Editing a minibinder against a bacterial DinB family protein

The target, a bacterial DinB family protein: MNLHTSPIVQLMAHKKWMDIGLYDALQSPAYASKPDAIQQALYWLNHIHIVDQIFRSHMLGQPHSFTSTESSSFPPLTELRREAEALDDWLFQYAQELDAAAGEIINFVFTDGDHGCMSRSQMLMHLASHGLYHISVTTHELILQGLPTPPLLLTTCLNNEAKVEIAR

The starting design, a 73-residue minibinder: MRRVDFDDRADVERFARERMAEDLAEEGYSPRQIRIYLAGQSAADIAAALLRWWPGSLTREERRALRRYLGLP

Folding the sequences together gives this model.
Amino acid sequence: MNLHTSPIVQLMAHKKWMDIGLYDALQSPAYASKPDAIQQALYWLNHIHIVDQIFRSHMLGQPHSFTSTESSSFPPLTELRREAEALDDWLFQYAQELDAAAGEIINFVFTDGDHGCMSRSQMLMHLASHGLYHISVTTHELILQGLPTPPLLLTTCLNNEAKVEIAR
Amino acid sequence: MRRVDFDDRADVERFARERMAEDLAEEGYSPRQIRIYLAGQSAADIAAALLRWWPGSLTREERRALRRYLGLP
């Protein structure tokens, strides 16, 4: 990537990078003896994924069947990760293709029945900030158990990317 | 001057722990959180985490030293 990528596209790339980091951590040997910590993290990763799916439905103008953004029942780690990364890829591509549609207002209904009104770009900004919020709370709780946590800051993401691009 | 002798395993371990503390502080973790993490992780685990998640905070020489410490190519 480079300096010409739109901010929304960069936020979607950052969102995927954060998801990958946490899923990678949960699958590391340090977590093998910590099933409760894994389940706690998966609860929030699943919550993020539910919200992402709901907003994808709104952006596509399609109905969805979610009645809540929270669920204690969720797929196994490997399945949830696969689905979340696929949706992260969809969000990245969607952001790249928005162009003039980015400012288009969408009317929708939240799962609690309240009415919502956002532009497409605001929806993507919300998904990025929502993901960061929950992942950061999760990593700050995990580190108190002495468990490895991935970086989350955009500057770390960009610094890592810059080192790879220079090597090319 | 020269802070780390990368041919000395103890120095590499000290470097890894110090660099991780710096990286975690930059991410916004508190000193207590950082102390808990560092106390619970081996130097090898910290070195691996640096290479995996913070390659951008390391120079080429530092990355090579950590890989050598871990027995990686």

The site centred on a target loop, G146 to L153, with a helix on either side. The preceding helix supplied T139, H140, I143 and L144, and the following one supplied T155, T156, N159 and N160. The target's D24 and A25 lay alongside. Below, residues numbered 139 or higher belong to the target, and lower numbers belong to the binder unless stated otherwise. All structures and binding outcomes here were computed, and none was measured. Each variant was made from the incumbent, the best design up to that point, and compared with it.

1. Y37->R replaced a helix 2 tyrosine that rested against I143, L147 and P148. Predicted affinity was essentially unchanged, and the starting design remained the incumbent. The arginine kept I143 and P148, let go of L147, and hydrogen-bonded to T149, including its backbone. Q41 came to lie against P148 but lost its bond to G146, while Y29 lost its bond to T139. The gains and losses may simply have cancelled.

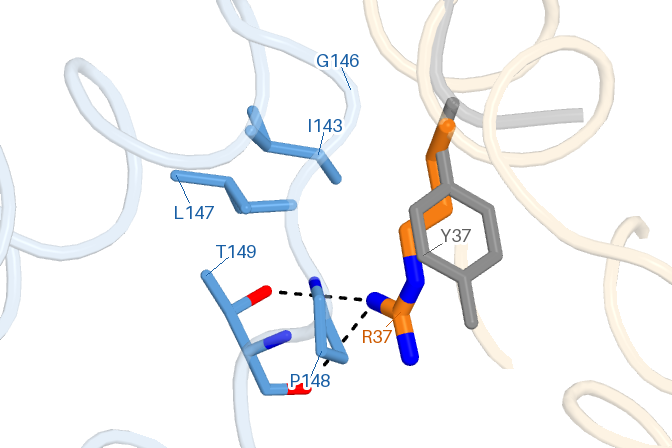
Y37->R beside target I143, L147, P148 and T149, with the old side chain in gray, the new one in orange and target residues in blue. Each close-up shows one of several predicted models, with close polar atoms joined by dashes; the discussion ignores those that don't recur across predictions.

2. Y29->M changed a loop tyrosine that hydrogen-bonded to T139 and T149 and lay against H140 and I143. This variant ranked about level with the incumbent and was not kept. Methionine, which has no hydroxyl, retained only I143. Q33 lost its H140 bond and L144 contact, and Y37 left I143. However, Y37 picked up T149 and Q41 picked up P148, which may have compensated.

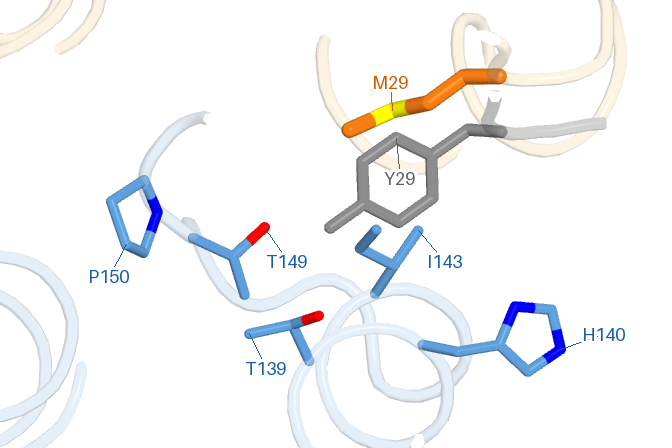
Y29->M with target T139, H140, I143, T149 and P150.

3. P55->H altered a residue in the loop after helix 3, where proline touched N160. Predicted binding held steady, so proline stayed. Histidine preserved the contact and added a hydrogen bond to the N160 backbone. An extra bond can be worth little when both partners could otherwise bond to water.

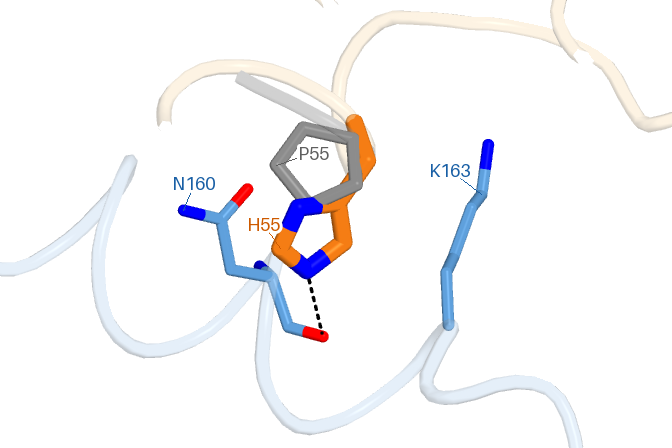
P55->H near target N160 and K163.

4. E27->N shortened and neutralised a helix 1 glutamate. That residue lay against P151 and L153 and hydrogen-bonded to T156 and the backbone of L152 and L153. Predicted affinity fell, and the edit was dropped. Asparagine kept those bonds but lost P151, while W54 gained contact with T156. Backbone NH groups near the start of a helix often favor a carboxylate, so a neutral amide was plausibly a poorer partner.

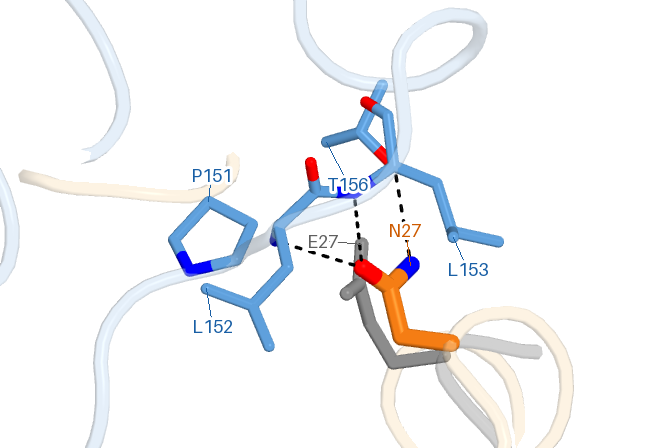
E27->N with target P151, L152, L153 and T156.

5. E27->R put a long, positive side chain in place of the same glutamate and its bonds to L152, L153 and T156. The variant ranked far lower and was discarded. Its modelled placement was too uncertain for contacts to be read. Arginine donates hydrogen bonds where glutamate accepts them, which probably made it a bad match for this spot.

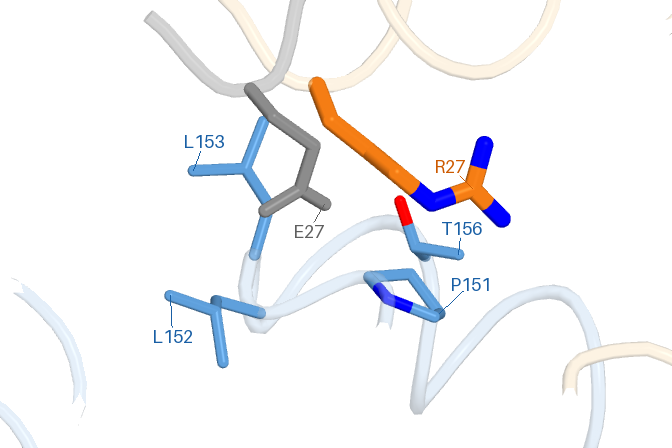
E27->R and target residues P151, L152, L153 and T156.

6. W54->Y exchanged aromatics in the loop after helix 3, where tryptophan had touched only P151. Predicted binding was stronger, and this variant became the incumbent. Tyrosine kept P151 and also met T156. Aromatic rings sit well against proline, and the narrower ring may have fitted better between these residues.

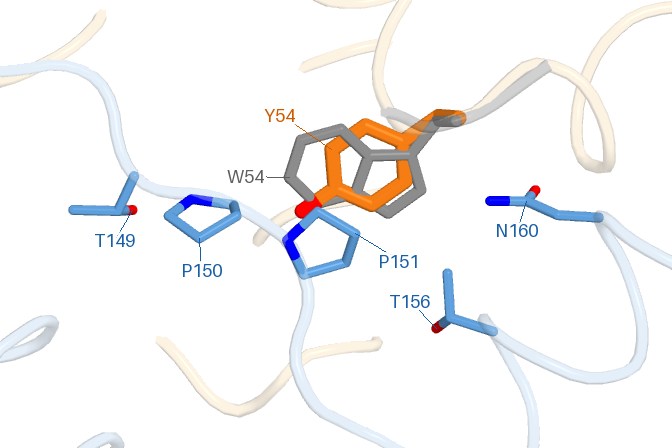
W54->Y among target T149, P150, P151, T156 and N160.

7. I36->M swapped a branched helix 2 side chain, in contact with L144, for a flexible one. The ranking hardly moved, and isoleucine was retained. Methionine made the same contact, suggesting that either hydrophobic shape could cover this leucine.

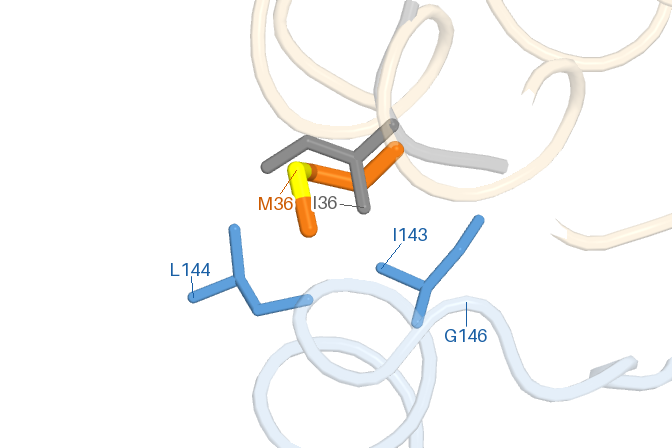
I36->M near target I143, L144 and G146.

8. Q41->N removed one methylene from a residue in the loop after helix 2 that hydrogen-bonded to the G146 backbone. The edit was expected to enhance affinity, and it joined Y54 in the incumbent. Asparagine made the same bond, so the contacts did not explain the gain. Possibly the shorter amide gave up less freedom in forming it.

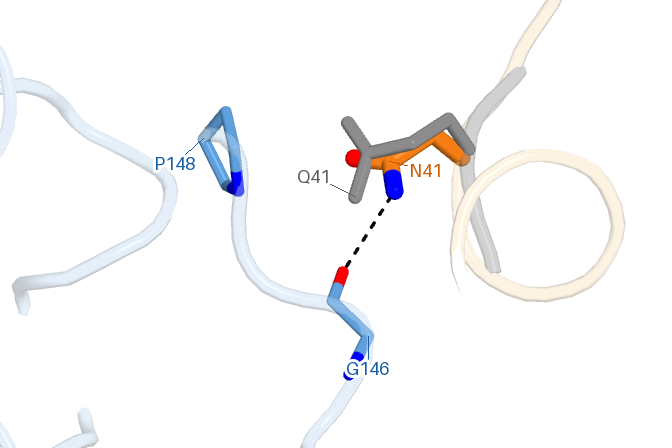
Q41->N with target G146 and P148.

9. N41->D turned that amide, still bonded to G146, into a carboxylate of similar size. Predicted binding was weaker, so N41 stayed. Aspartate had no lasting contact with the target. The likely partner was the G146 carbonyl, to which glutamine and asparagine can donate a hydrogen bond but a charged aspartate cannot.

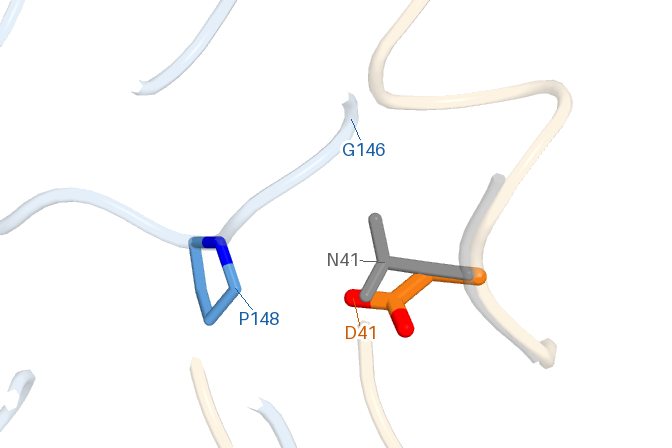
N41->D with target G146 and P148.

10. E26->Y/G40->A combined edits in helix 1 and helix 2, where the glutamate only grazed L153 and the glycine only grazed G146. Predicted affinity rose, and both edits entered the incumbent. Y26 settled against L153 and hydrogen-bonded to T155, while A40 made closer contact with G146. Tyrosine offers a ring for the leucine and a hydroxyl for the threonine, and alanine adds a methyl and generally favors a helix. Either could have helped, but neither was tested alone.

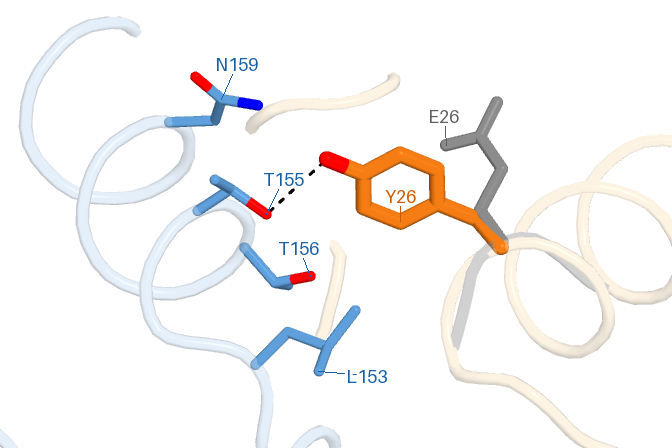
The E26->Y edit with target L153, T155, T156 and N159.

11. R19->Q removed a positive charge from a helix 1 position that had no persistent contact with the target. There was no real change in predicted affinity, and arginine was kept. Glutamine also stayed clear of the target, as would fit a position outside the interface.

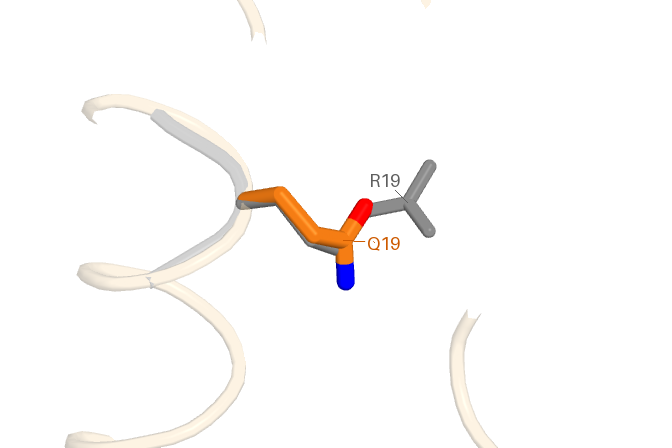
R19->Q, with no target residue close enough to be drawn.

12. Y26->R/E27->D replaced the tyrosine on L153 and T155 and shortened the glutamate that engaged P151, L152, L153 and T156. The pair ranked lower and was not carried forward. R26 merely brushed L153 and lost the T155 bond. D27 kept the glutamate's contacts and also lay against L152. Elsewhere, Y29 gained a bond to the P150 backbone and the binder's L24 lost I143. Losing the ring may have hurt, or the shorter acid may have shifted helix 1, but the two effects could not be separated.

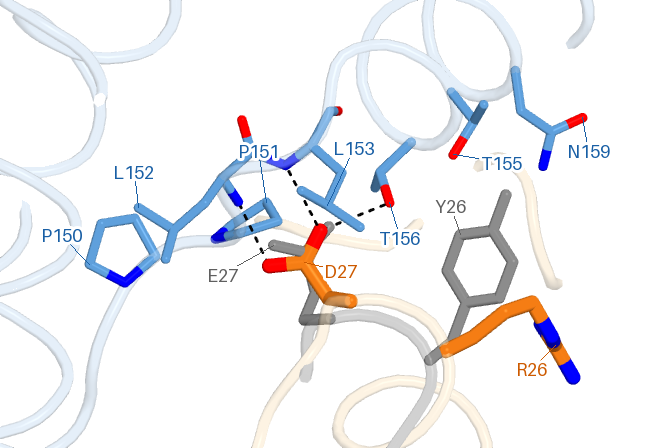
Y26->R/E27->D with target P150 to L153, T155, T156 and N159.

13. E27->V substituted a small hydrophobic residue for the glutamate bonded to L152, L153 and T156. Predicted affinity fell sharply, leaving the incumbent in place. Valine touched only L153 and formed none of those bonds, and neighbouring Y26 lost its contact with L153. A branched, nonpolar side chain probably left the target's polar groups without a partner and disturbed the local fit.

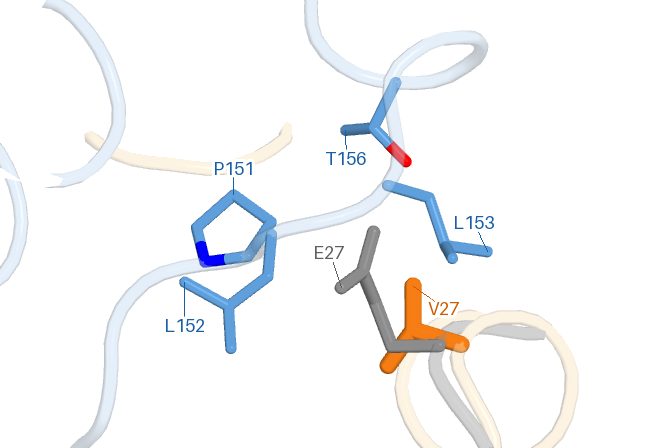
E27->V against target P151, L152, L153 and T156.

14. E27->Y/G56->Q enlarged both that hydrogen-bonding glutamate and a loop glycine whose backbone bonded to N160. Together they were expected to reduce affinity greatly, and both were discarded. No reliable bound arrangement emerged. Tyrosine may have been too bulky for the glutamate's niche, or the loop may have needed glycine's backbone freedom. The blame could not be assigned to either edit.

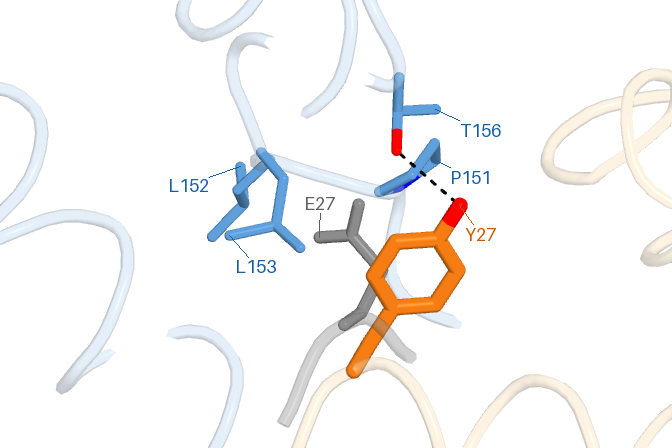
The E27->Y edit and target P151, L152, L153 and T156.

15. E27->S placed a short hydroxyl side chain where glutamate reached P151, L152, L153 and T156. Predicted binding weakened, and E27 stayed. Serine only skimmed L153 and was presumably too short to make the hydrogen bonds. The contacts did not explain why it cost less than valine.

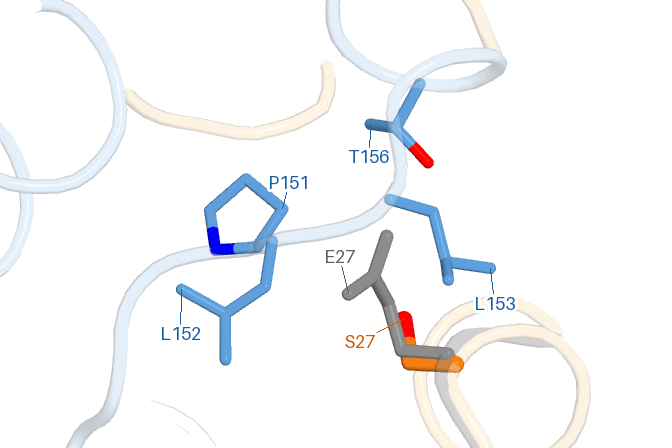
E27->S with target P151, L152, L153 and T156.

The best design was the incumbent from variant 10, carrying E26->Y/G40->A/Q41->N/W54->Y. It ranked far higher than the start, and its interface was predicted with confidence.

Its sequence: MRRVDFDDRADVERFARERMAEDLAYEGYSPRQIRIYLAANSAADIAAALLRWYPGSLTREERRALRRYLGLP

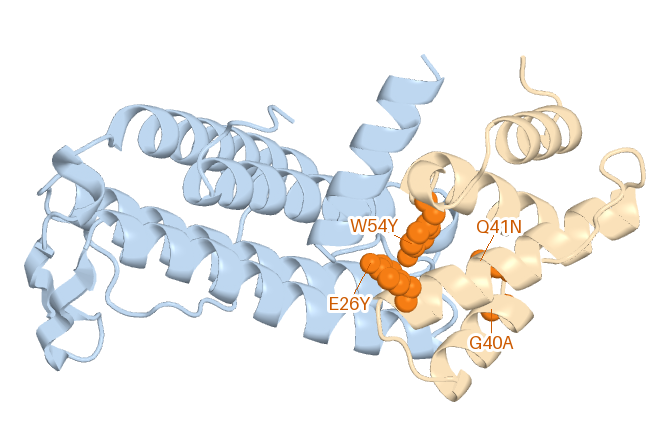
The final complex, with the target in pale blue, the binder in pale orange and side chains that differ from the start as orange spheres.

For this target, the predictions favored glutamate at binder position 27, where it could bond to T156 and the backbone of L152 and L153. Every variant that replaced it ranked lower, including asparagine, which kept the bonds. They also favored a short amide at 41 facing G146, tyrosine over tryptophan at 54 against P151 and T156, and the pairing of Y26 on L153 and T155 with A40 on G146.

The rest of the modelled interface came from the binder's L24, Y29, Q33, I36 and Y37 around I143 and L144, W53 along P148 to P151, P55 and G56 at N160, and a salt bridge from R52 to the target's D24. Positions 29, 36, 37 and 55 each tolerated the one alternative tried, whereas 24, 33, 52 and 53 were never varied. The predictions argued against an acid at 41 and against removing the carboxylate at 27, above all for arginine or valine.